The surface this nanobody covers is a patch of helices and adjoining loops on a DsrE family protein from Gammaproteobacteria. The binder's three CDR loops meet that patch, while its framework lies against the target's N-terminal stretch.

Target sequence: MQHFLKNRRRFITMLAGAGAAIGLGRASAQDDQSGGQDDLYFPGDEPAHRVIYQLNHGDLEYQTHVLNSMTAMIGKYGGNVKIAVACFASGIHLLAKEPMREVDPEIYARVEGFATNYDVEWIACGNTMDTVGYTADDMRDFARIEQVGAAALMEYQEDGYAYVSW

Starting nanobody: QVQLVESGGGLVQPGGSLRLSCAASGFTLSFYSINWYRQVPGQGLEWVTSITAIGRTTYADSVKGRFTVSRDNPKSTVSLQMNSLKPEDTGVYYCMAENFLFGPEYHWGQGTQVTVSS

Positions are numbered sequentially along each chain, not by an antibody scheme. All structures and binding effects here are computed, not measured. Each mutant is built from the running best and compared with it, and only improvements carry forward.

What does S to R at position 30 do to affinity? It raises it, in the prediction. The serine in CDR1 has no steady partner, whereas the longer arginine reaches the backbone of target G75 and donates a hydrogen bond. The pose shifts, and binder E98 gains a hydrogen bond to target N117. Either bond may help, and R30 joins the running best.

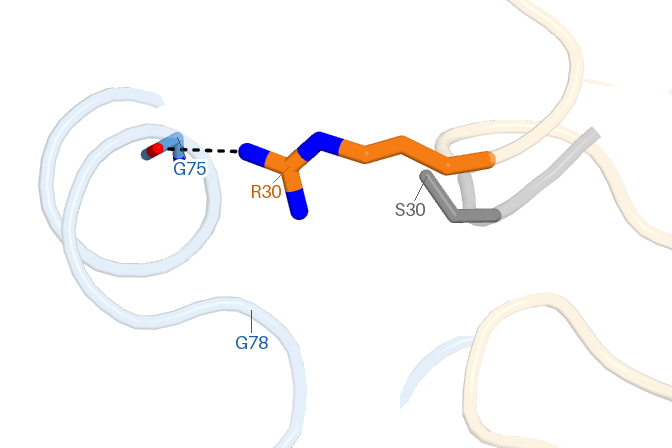
S to R at position 30 near target G75 and G78, with the old side chain gray, the new one orange and target residues blue. Only one of the repeated predictions is pictured each time, with dashes for its possible hydrogen bonds; the discussion ignores those that don't recur across predictions.

How does binding shift, if at all, with F to Y at position 100? It is predicted to shift downward. Both CDR3 rings rest against target R110, G113 and N117, but the binder moves and its E98 loses the bond to N117. The added hydroxyl may be awkward to accommodate.

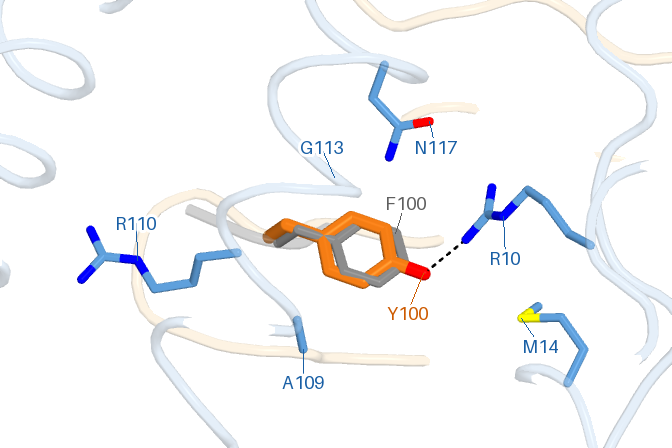
F to Y at position 100, with target R110, G113 and N117.

Is A to Q at position 53 harmful or helpful? Very harmful, according to the model. This CDR2 residue touches target Y118 before and after, so the contacts alone don't explain the drop. Possibly the larger glutamine is crowded and pushes the binder aside.

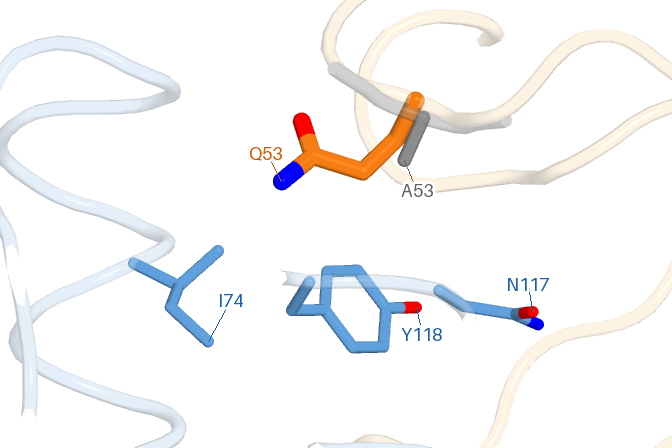
A to Q at position 53, beside target I74, N117 and Y118.

What happens to affinity with R to K at position 56 plus F to G at position 102? Predicted affinity falls. In CDR2, lysine preserves the salt bridge to target D119. In CDR3, glycine gives up the ring's contact with target T71 and bonds to target R110 through its backbone. New backbone bonds elsewhere don't rescue the pair, and neither change can be blamed separately.

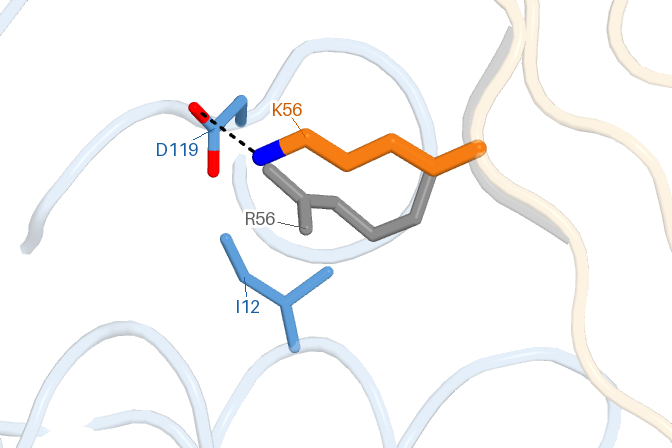
R to K at position 56, with target I12 and D119.

Which way does binding move with F to Y at position 100 and F to G at position 102? Sharply downward, in the model. Tyrosine keeps the old packing and adds a backbone bond to target Y118, but glycine only grazes target T71. The tyrosine is already unfavorable alone, and removing a nearby ring may compound the cost by loosening CDR3.

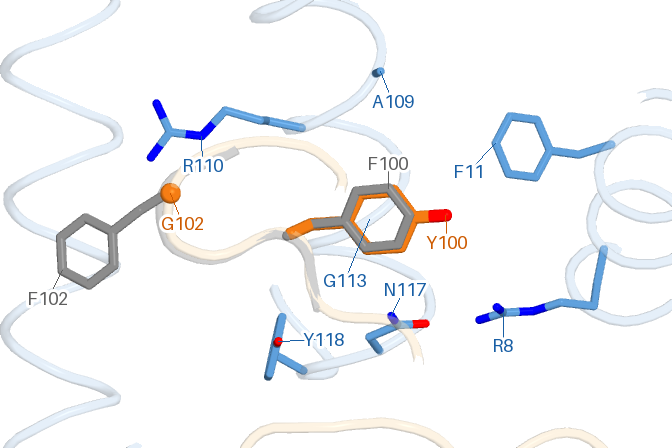
F to Y at position 100 and F to G at position 102, near target R110, G113, N117 and Y118.

Does F to Q at position 100, paired with G to D at position 103, help or hurt? It is predicted to hurt badly. Beforehand, the ring lies on target R110, G113 and N117, and the glycine skims target E106 and R110. The mutant cannot be placed reliably, so there are no new contacts to interpret.

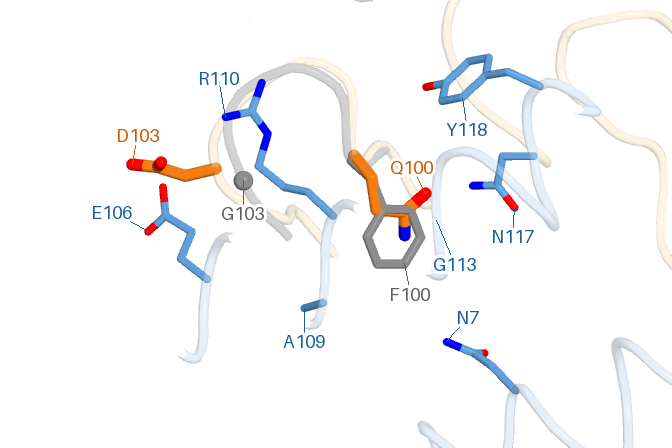
F to Q at position 100 and G to D at position 103, overlaid on the earlier pose near target E106, R110 and N117.

What does F to N at position 31 do to affinity? It reduces the computed affinity. The backbone bond from CDR1 to target Y118 survives, but the small polar side chain loses the ring's contact with target G75. Binder P104 also leaves target E106, so lost packing is a plausible cause.

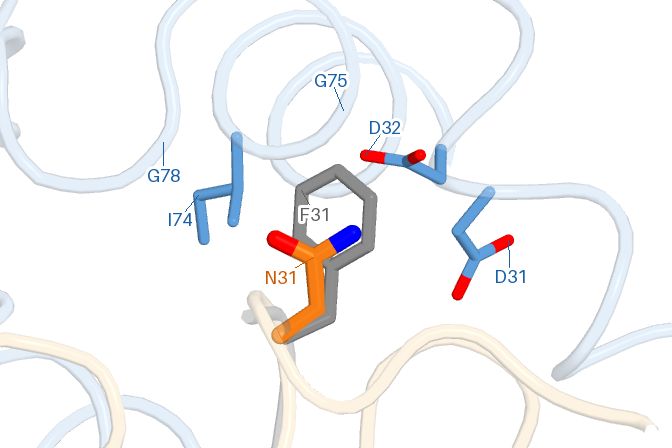
F to N at position 31, facing target I74, G75 and G78.

How does binding respond to I to M at position 54 with F to L at position 102? Modelled binding strengthens. Methionine in CDR2 keeps contact with target G79, Y118 and D119, and leucine stays against target T71. As the pose adjusts, binder F100 gains a backbone bond to target Y118. These hydrophobic replacements may fit more comfortably, though their contributions can't be separated. Both enter the running best.

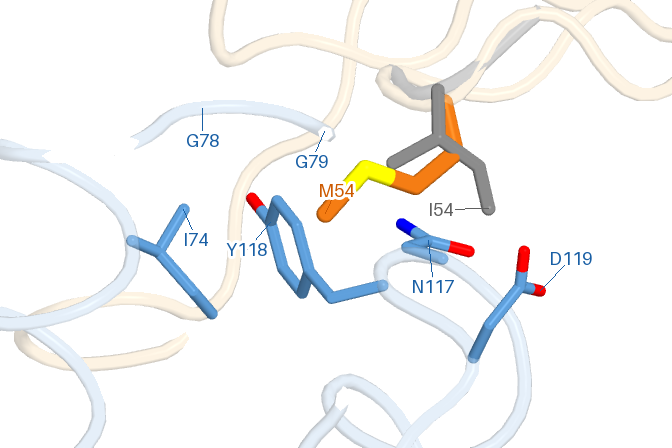
I to M at position 54, among target G79, Y118 and D119.

Is R to E at position 30, together with S to Q at position 33, harmful or helpful? Harmful, the prediction suggests. By now R30 only brushes the region around target G75, and glutamate merely grazes target L24. Glutamine touches target N117 but loses the serine's hydrogen bond to it. That loss or the charge reversal could be responsible.

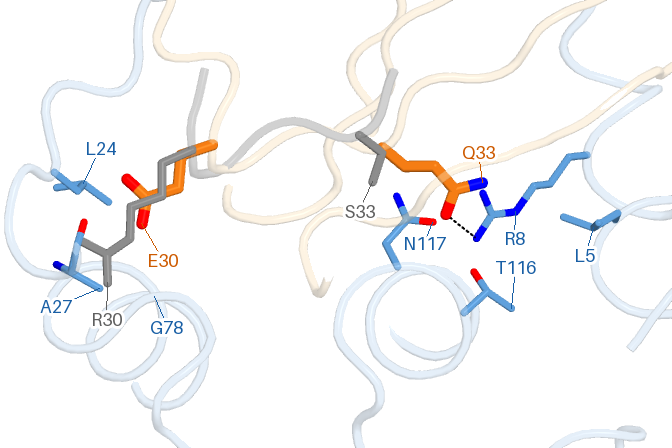
R to E at position 30 and S to Q at position 33, with target L24, G78 and N117.

What is the effect on affinity of T to S at position 52? A predicted drop. Both CDR2 residues sit against target N117, but without the methyl group the pose shifts. Binder E98 loses its bond to N117 and binder L101 leaves target F114, so the cost may be indirect.

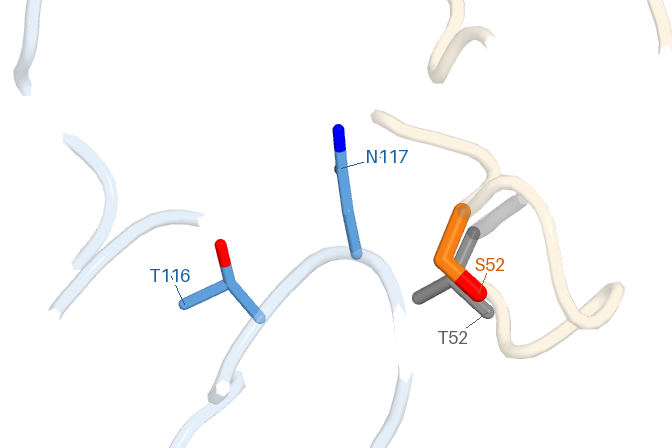
T to S at position 52, beside target T116 and N117.

Does binding shift with P to V at position 104? It shifts downward in the model. Proline rests on target E106, while valine makes only glancing contact there, and binder E98 again loses its bond to target N117. Proline's rigid ring may help hold CDR3 in shape.

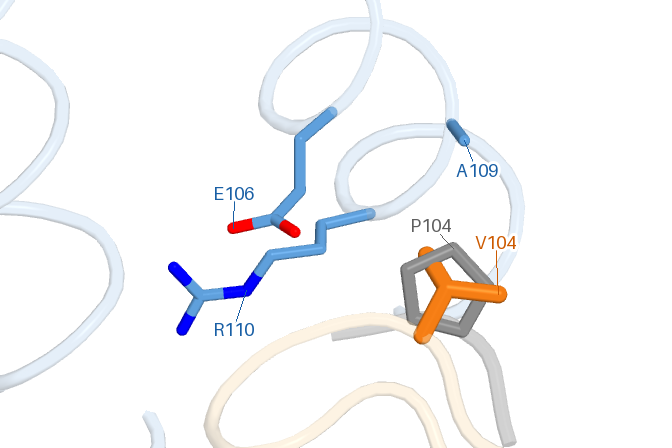
P to V at position 104, near target E106, A109 and R110.

Do M to S at position 96 and F to Q at position 100 help or hurt? They hurt predicted binding greatly. Neither residue at 96 has a steady target contact. Glutamine at 100 retains only target G113, losing the packing on target R110 and N117 and both backbone bonds. The missing ring is a likely cause, though position 96 could matter within the binder.

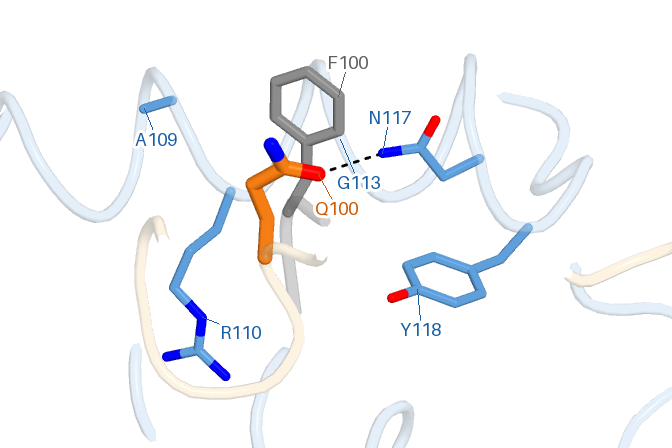
F to Q at position 100, with target R110, G113, N117 and Y118.

What does G to R at position 103 do to affinity? It is expected to raise it. Like glycine, arginine hardly touches target E106 and R110, so its own contacts explain little. Elsewhere, binder S33 and E98 settle against target N117, and binder P104 against target R110. Replacing a flexible glycine may favor a better loop shape, and R103 joins the running best.

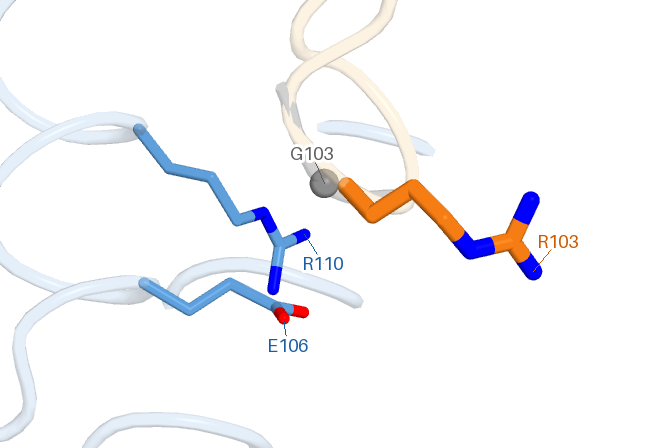
G to R at position 103, near target E106 and R110.

Which way does binding go with M to T at position 54? Downward, by the prediction. Threonine adds a hydrogen bond to target D119 and still touches target Y118, but it loses methionine's reach to target I74, G78 and G79. Broad packing seems to be worth more here than the polar bond.

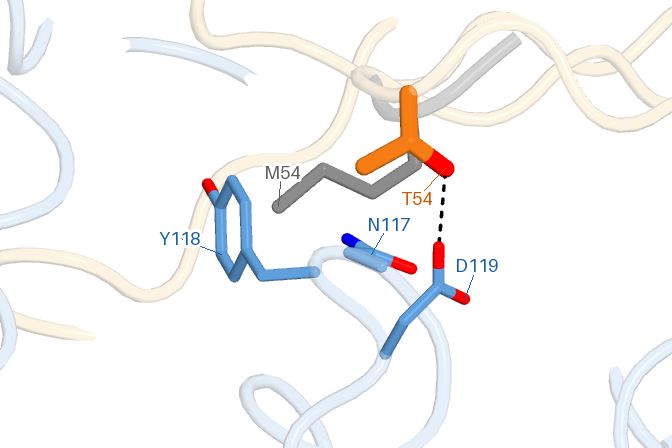
M to T at position 54, beside target N117, Y118 and D119.

Is Y to F at position 59 harmful or helpful? Neither, apparently, as predicted binding stays about the same. This CDR2 position has no lasting target contact with or without the hydroxyl, and the running best keeps its tyrosine.

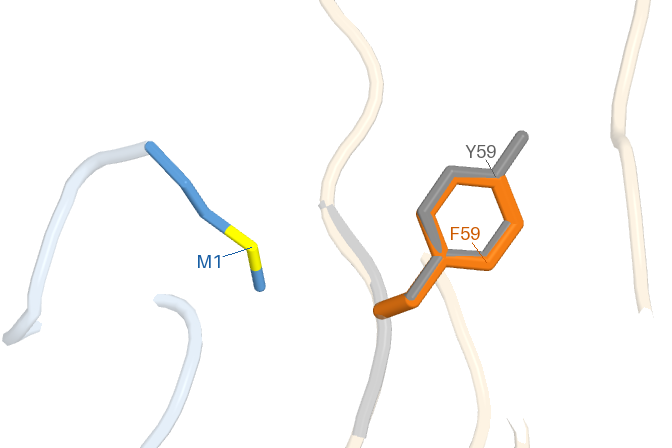
Y to F at position 59, with target M1.

What becomes of affinity with L to R at position 102 and Y to R at position 106? It falls steeply in the model. R102 trades leucine's now faint contacts for a backbone bond to target R110, while binder R106 loses the tyrosine's contact with target K6. The binder adopts a different pose, perhaps because so much positive charge unsettles CDR3.

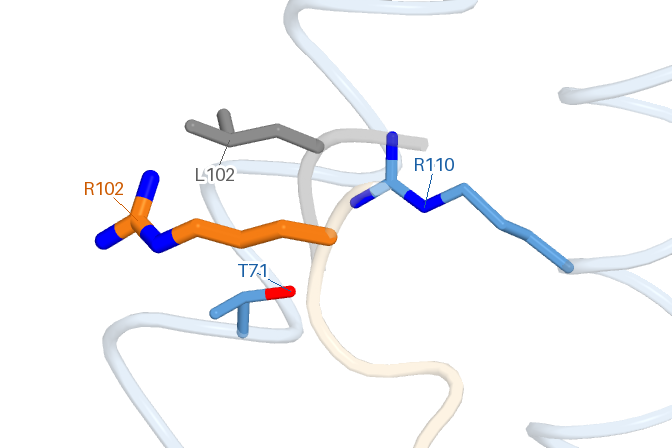
L to R at position 102, near target T71 and R110.

How does binding shift with S to G at position 33 and T to S at position 52? It is predicted to shift upward. Glycine bonds to target N117 through its backbone, and S52 still touches that residue. Binder A53 gains backbone bonds to N117 and binder F100 reaches target F114, although binder E98 leaves N117 and binder M54 leaves target I74. Serine at 52 was unfavorable alone in an earlier design, so the glycine, or the combination, probably makes room around N117. Both changes carry forward.

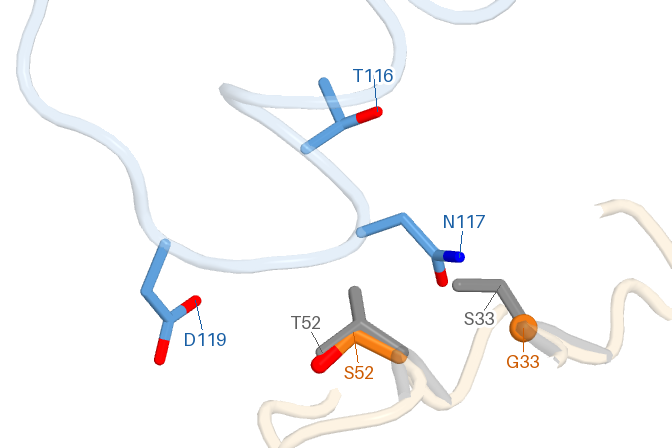
S to G at position 33 and T to S at position 52, around target T116, N117 and D119.

Does F to E at position 100 help or harm? It harms computed binding. Glutamate keeps the backbone bonds and adds a hydrogen bond to target N117, but gives up the ring's packing on target F114, N117 and Y118. A charged group seems a poor substitute on this partly aromatic surface.

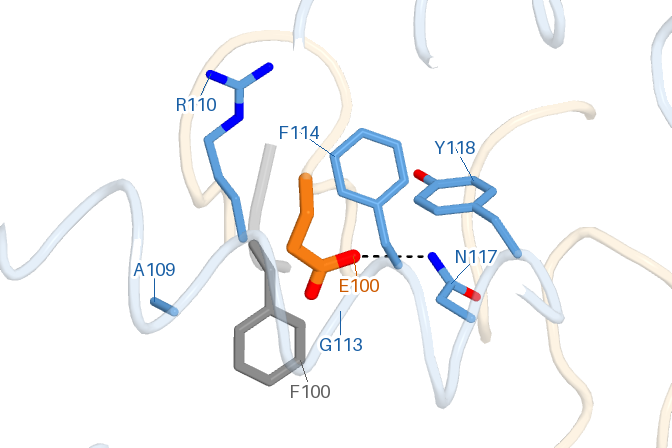
F to E at position 100, with target R110, F114, N117 and Y118.

The overall best design carries R30, G33, S52, M54, L102 and R103. It is predicted to bind far better than the starting nanobody, and its interface is modelled with confidence.

Final nanobody: QVQLVESGGGLVQPGGSLRLSCAASGFTLRFYGINWYRQVPGQGLEWVTSISAMGRTTYADSVKGRFTVSRDNPKSTVSLQMNSLKPEDTGVYYCMAENFLLRPEYHWGQGTQVTVSS

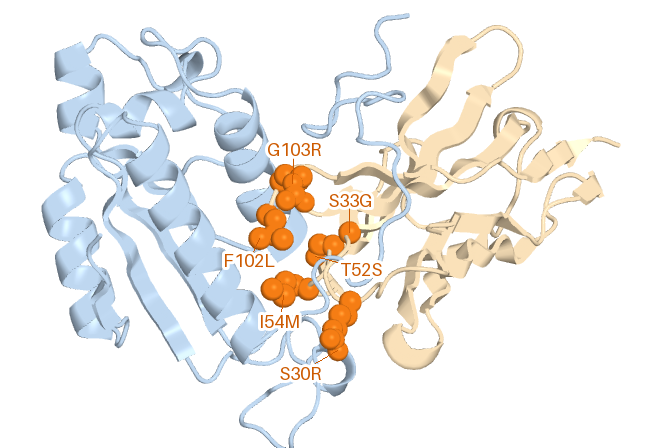
The whole final complex, with the target pale blue, the binder pale orange and side chains that differ from the start as orange spheres.

For this target, the predictions favor a binder that fits closely around target N117 and Y118, largely through backbone hydrogen bonds. Small residues suit binder positions 33, 52 and 53, with serine at 52 favored only alongside glycine at 33. Hydrophobic side chains surround them: binder F31 on target I74 and G75, binder M54 across target G78, G79 and Y118, and binder F100 along the target helix from R110 to Y118. Binder L101, never varied, covers target T71 and I74, while a positive charge at binder position 56 pairs with target D119.

At the binder's edges, the predictions favor arginine at 30 and 103, proline at 104, and leucine at 102 in company with M54. They argue against enlarging position 53, putting short polar residues at 31 or 54, and the tested pairs that place glycine or arginine at 102. Most consistently, they argue against replacing F100, even when the replacement offers a new hydrogen bond.